Designing a minibinder against a bacterial thioredoxin-like protein

The target is a bacterial protein with a thioredoxin-like fold, and the sequence used here may be a single domain of it. The binder is a helical miniprotein of 78 residues.

Target sequence: MHQAKKMKKLVFLSFLIFSFSAFSQGEVKTKIQWLKFEKAEELAAEYDSDMLIFFFRNSCSDCNRMKEETLKNPEIIKLINENFFPVMLNGRTKDTIIYNGKEYFNQQPIKQGSNFRHDLYHELAESIKGQYYYPYIVIIDGEHKKVKNIPGFKPAVLLKRILLQLLK

Starting binder: MAERNPDGGATRELAYELIYRVAELIVRIPGDSAEDEELAARYDDPVLYLRPDDADLDELEARLRALIADLRARIARL

Structure prediction before any mutation:
């Protein structure tokens, strides 16, 4: 699975270098190219590749630091854009999300401003000692199988190590 | 290093700086011995990464500094 993705990446880089030697060095993405969830699912299935889902919540200091530091690191941006179909998802959203042909909801009562987790977050993430934490990265392949859980705040050096090990 | 709170307690910024130091040290560990696997169990422990908002930051600081000391000692023996 990941070997085929590496071959596609290698061929892509070779083609770009050959065609735009001095020029194509200038088209560096400065941001992760976040996709809508359903589009990322479609692309992951089409290209037999992985989704990377970054679950966050509002008023979350670790989420904000990861967004502003780890996920803005140029090496991380390059790794994610080149190897994954990335999605940023509020784990407490009230939106209906369709995943693998099934509808997922957040049906918790709103009477106290509902802070309960969305059913998709509940299914894709794993509890740690009975609790669910933010931020939380889940990596899922094009066949809807879990590849990796990456719980909590990860500095760029550590996230890079984790992603590189996964891509071997 | 980030400043402490006026009462001498650890700050969130200090905790992040210590986590960054752990990350910088772990890439220097070979990873092929029982000692290195024990160190990995400590720096892969989710607790280090999960409770910054409401965590006991003094306990987290102590844990991170102990890990840093052990990582440095291991590196010194390479």

The site on the target includes helical residues S61, D62, R65, E69, V157, L158, R161 and Q165, strand residue P151, and loop residues I128, Y133, Y134 and G152 to P155. Every structure and effect described here comes from computation, and none is measured.

In the starting design, the binder's first helix makes salt bridges from R12 to target D62 and from E13 to target R65. Its Y16 and Y20 reach both the target's charged residues and F153, while I19 and A23 rest on target P155 and V157, respectively. On the binder's second helix, P46, Y49 and L50 cover the region around target I128, Y133 and P151 to K154.

The first mutant changes D to L at position 53, in a binder loop, and computed binding goes down sharply. The aspartate forms a salt bridge with target R57, which leucine cannot do. The mutant has no reliable placement on the target, so losing that charge pair is only a plausible cause. The starting design is retained.

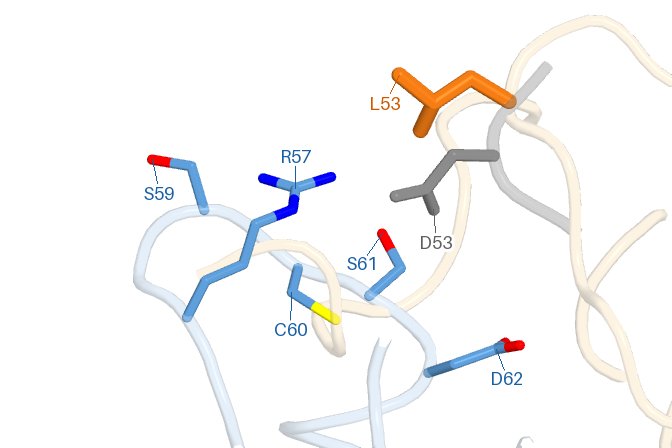
D to L at position 53, overlaid on the earlier pose near target R57, S59 and D62, with the old side chain gray, the new one orange and target residues blue. Each close-up shows one of several predicted models, with close polar atoms joined by dashes; the discussion ignores those that don't recur across predictions.

Changing Y to R at both positions 16 and 20, in the first helix, is predicted to impair binding severely. Y16 hydrogen-bonds to target D62 and lies against R65 and F153, while Y20 hydrogen-bonds to target R65 and E69 and lies against F153 and P155. With the arginines, no convincing complex emerges. They remove both rings and bring positive charge near target R65, though the two effects cannot be separated. Neither mutation is kept.

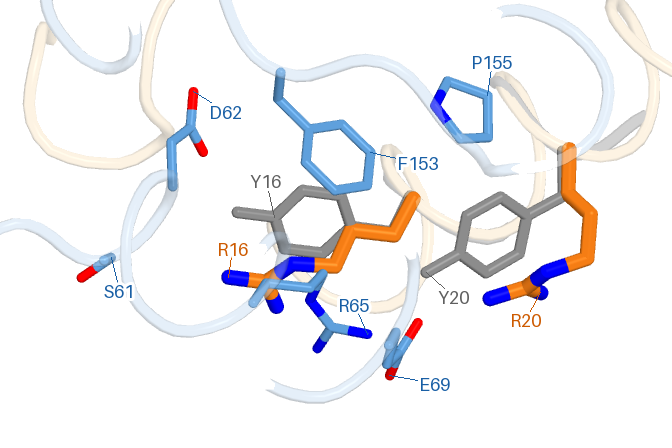
Y to R at positions 16 and 20, overlaid on the earlier pose near target D62, R65, E69 and F153.

With A to K at position 23 and L to M at position 50, the modelled interface deteriorates badly. A23 in the first helix touches target V157, and L50 in the second nestles against target I128, Y133 and P151. The mutant's position is uncertain. A long, charged lysine seems a poor match for a nonpolar contact, but methionine may also contribute, and both are dropped.

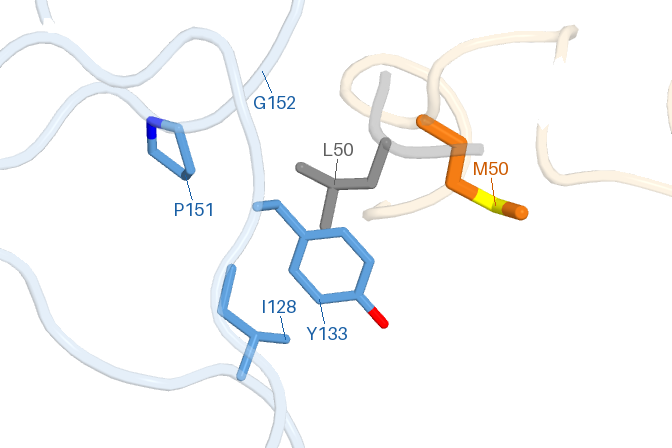
L to M at position 50, overlaid on the earlier pose near target I128, Y133 and P151.

The next mutant carries L to F at position 48 and A to E at position 69, and predicted affinity increases. These positions, in the binder's second and third helices, make no consistent target contact before or after, so direct contacts do not explain the gain. Elsewhere, binder V27 settles against target V157 and R161, and the backbone of I26 hydrogen-bonds to R161. Binder A23 leaves target V157, and Y49 loses its backbone bond to target F153 and its contact with K154. The binder may be sitting a little differently. This becomes the best design so far.

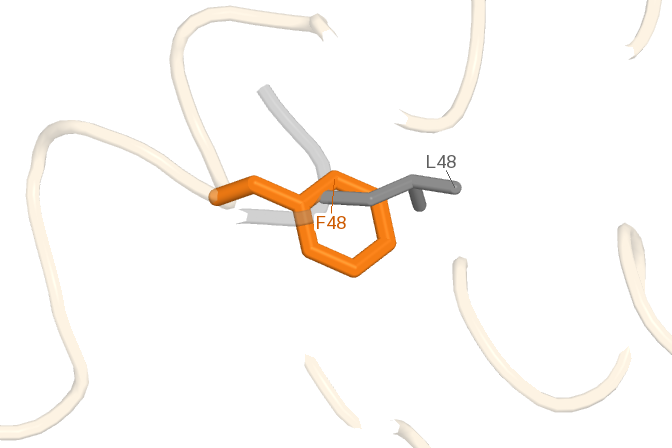
L to F at position 48, with no target residue near enough to be drawn.

Changing D to E at position 44, in the second helix, makes computed binding go down. The aspartate pairs with target K154, whereas the glutamate finds no lasting partner, and a new contact between binder Y16 and target D62 does not compensate. The charge is unchanged, so the longer side chain may simply fit less well. D44 stays.

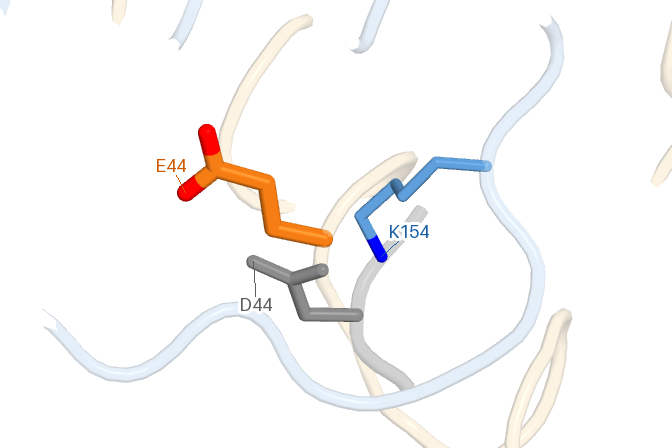
D to E at position 44, beside target K154.

A mutant with Y to E at position 16 and A to E at position 23 is predicted to bind far worse. It has no dependable pose. Y16 normally hydrogen-bonds to target D62, which a glutamate could repel, and A23 now rests on target P155, a nonpolar partner for a charge. Either could be responsible, and neither is carried forward.

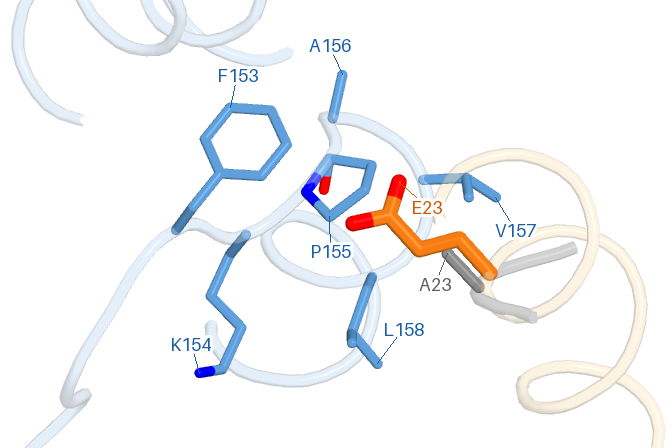
A to E at position 23, overlaid on the earlier pose near target P155, V157 and L158.

When A to F at position 23 is tried alone, predicted affinity decreases steeply. Alanine fits against target P155, but with phenylalanine the binder cannot be placed reliably. Since the ring is also nonpolar, size is the likely problem, which fits the results with lysine and glutamate here. Alanine is retained.

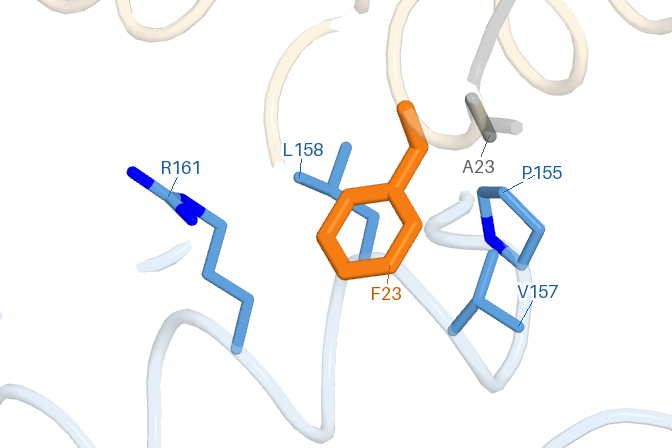
A to F at position 23, near target P155, V157, L158 and R161.

Combining Y to H at position 16 with D to N at position 44 is predicted to impair binding greatly, and leaves the pose uncertain. Histidine is shorter than tyrosine and may fail to span target D62, R65 and F153. Asparagine lacks the charge that pairs with target K154. Their individual effects are unknown, and both are discarded.

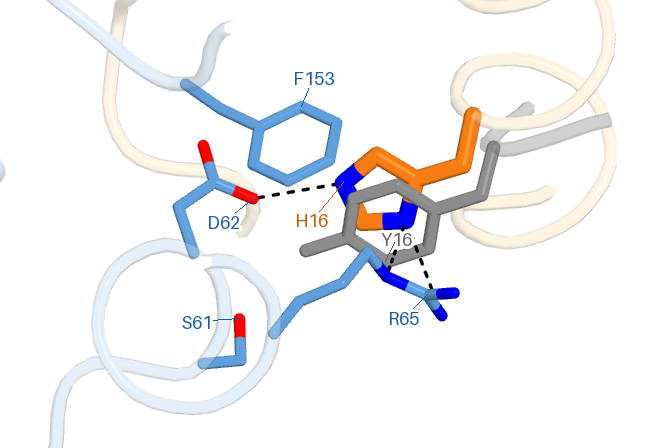
Y to H at position 16, near target D62, R65 and F153.

With Y to R at position 16 and V to E at position 27, computed binding falls a long way. V27, in the first helix, lies against target V157, L158 and R161, and its backbone hydrogen-bonds to R161. Glutamate might seem a natural partner for that arginine, but it removes a nonpolar contact, while the other mutation removes the ring beside target F153. No credible complex is found, and the pair is dropped.

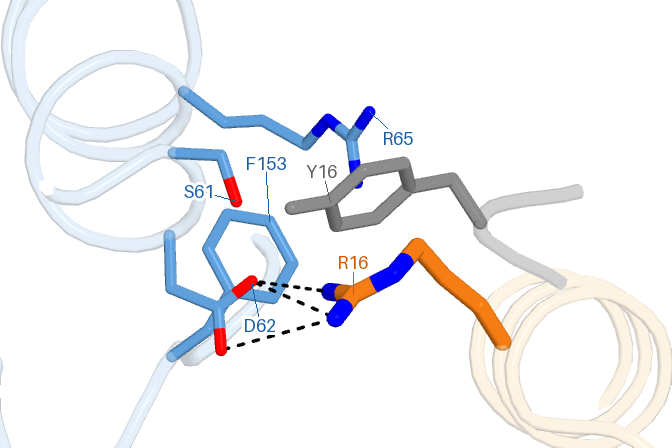
Y to R at position 16, near target D62, R65 and F153.

Changing R to Q at position 51 and A to R at position 73 is predicted to improve binding. In the second helix, R51 only grazes target D62, whereas Q51 hydrogen-bonds to the backbone of target Y134. Position 73, in the third helix, has no regular contact with either side chain. Binder Y16 gains a hydrogen bond to the backbone of target S61, and the L50 backbone gains one to target D62, while L50 leaves target Y133. The glutamine's new bond is an appealing explanation, though it is not tested alone. Both mutations enter the best design so far.

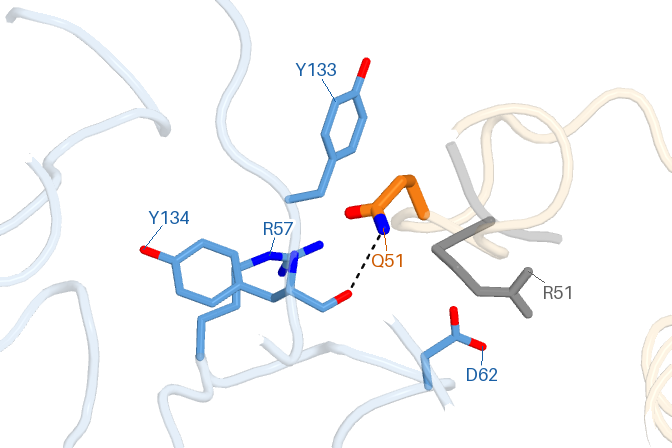
R to Q at position 51, near target R57, D62, Y133 and Y134.

After I to L at position 26 and Y to F at position 49, predicted affinity is essentially unchanged. Leucine, like isoleucine, touches target L158 and keeps the backbone bond to R161. Phenylalanine, like tyrosine, lies against target Y133, P151 and G152, suggesting that the hydroxyl adds little. Binder Y16 loses its bond to target S61. The mutations are not adopted.

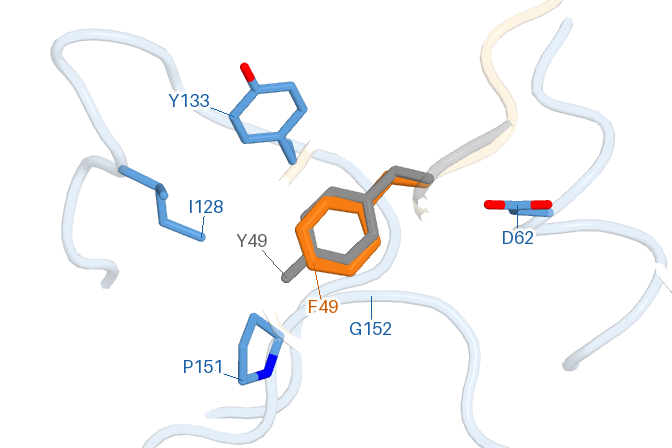
Y to F at position 49, near target Y133, P151 and G152.

With P to K at position 52, in a binder loop, the modelled interface improves. Proline just brushes target R57 and S59, and lysine makes no persistent contact. Elsewhere, binder D36 gains a salt bridge with target R161, and Y43 meets target P155. Binder Y16 now leans on target D62, giving up its contact with F153 and its bonds to the backbone of S61 and D62. Removing a rigid proline may let the binder adjust, an indirect effect. This is now the best design so far.

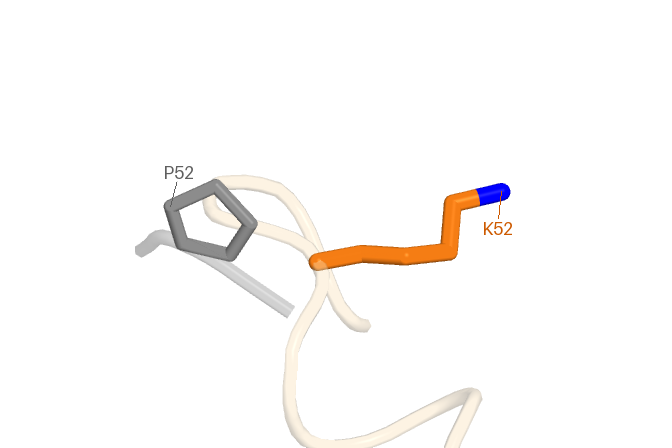
P to K at position 52, with the old binder overlaid on the new pose and no target residue near enough to be drawn.

Changing D to S at position 44 leaves computed binding about level. The salt bridge to target K154 gives way to glancing contacts with P151 and K154, while binder Y43 gains contact with target F153, and F48 with target G152. The bridge therefore seems dispensable in this design, perhaps because other contacts compensate, and the earlier loss with glutamate may reflect its length. D44 is kept.

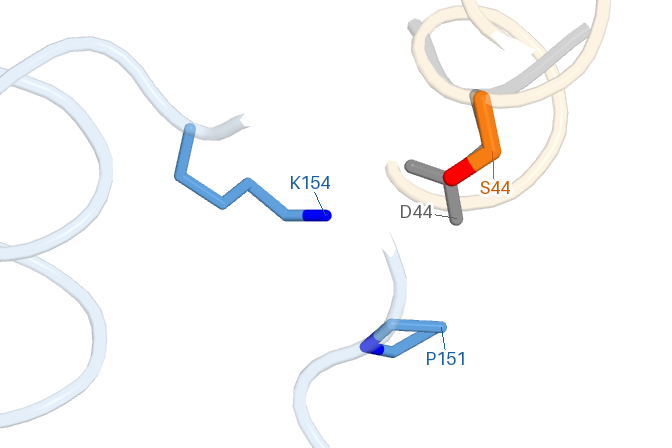
D to S at position 44, near target P151 and K154.

R to V at position 28, in the first helix, makes no appreciable difference to predicted affinity. Both side chains only skim target R161, so the position appears peripheral. Arginine remains.

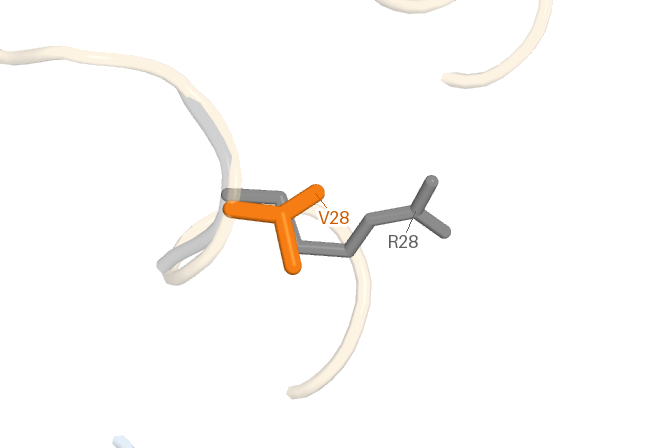
R to V at position 28, with no target residue near enough to be drawn.

A mutant with A to M at position 23 and I to Y at position 26 is predicted to bind much worse. A23 sits against target P155 and L158, and the I26 backbone bonds to target R161. The mutant has no trustworthy pose. Crowding at position 23 would agree with the phenylalanine result, although tyrosine may also interfere. Neither is kept.

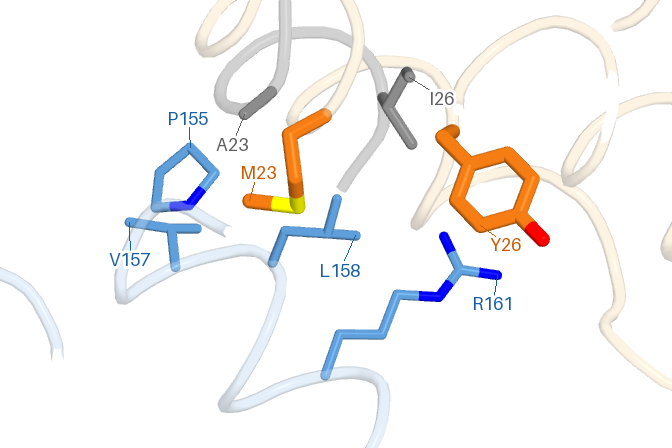
A to M at position 23 and I to Y at position 26, near target P155, V157, L158 and R161.

The best design overall carries L to F at position 48, R to Q at 51, P to K at 52, A to E at 69 and A to R at 73. It is predicted to bind far better than the start, with a confidently modelled interface.

Final binder: MAERNPDGGATRELAYELIYRVAELIVRIPGDSAEDEELAARYDDPVFYLQKDDADLDELEARLRALIEDLRRRIARL

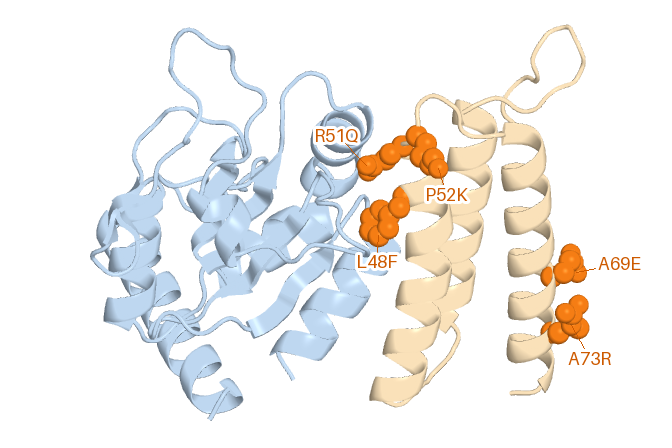
The final complex, with the target pale blue, the binder pale orange and side chains that differ from the start as orange spheres.

At the target's charged patch, the predictions favor binder E13 paired with R65, and tyrosines at 16 and 20 that combine ring contacts with hydrogen bonds to D62, R65 and E69. Every replacement of these tyrosines fares badly, though always alongside another mutation. Against target P155, V157 and L158, they favor a small alanine at binder position 23 and a nonpolar valine at 27. Target R161 takes hydrogen bonds from the binder backbone at 26, 27 and 29, and a salt bridge from D36.

On the binder's second helix, the favored design has aromatic Y43 along target F153 to P155, and F48, by now in contact, against target I128, Y133 and P151. Polar Q51 bonds to target D62 and the Y134 backbone. Position 44 accepts a short aspartate or serine, and position 52 does better with lysine than proline. The predictions argue against bulk at 23, glutamate at 44 and, at least in the starting design, leucine in place of D53.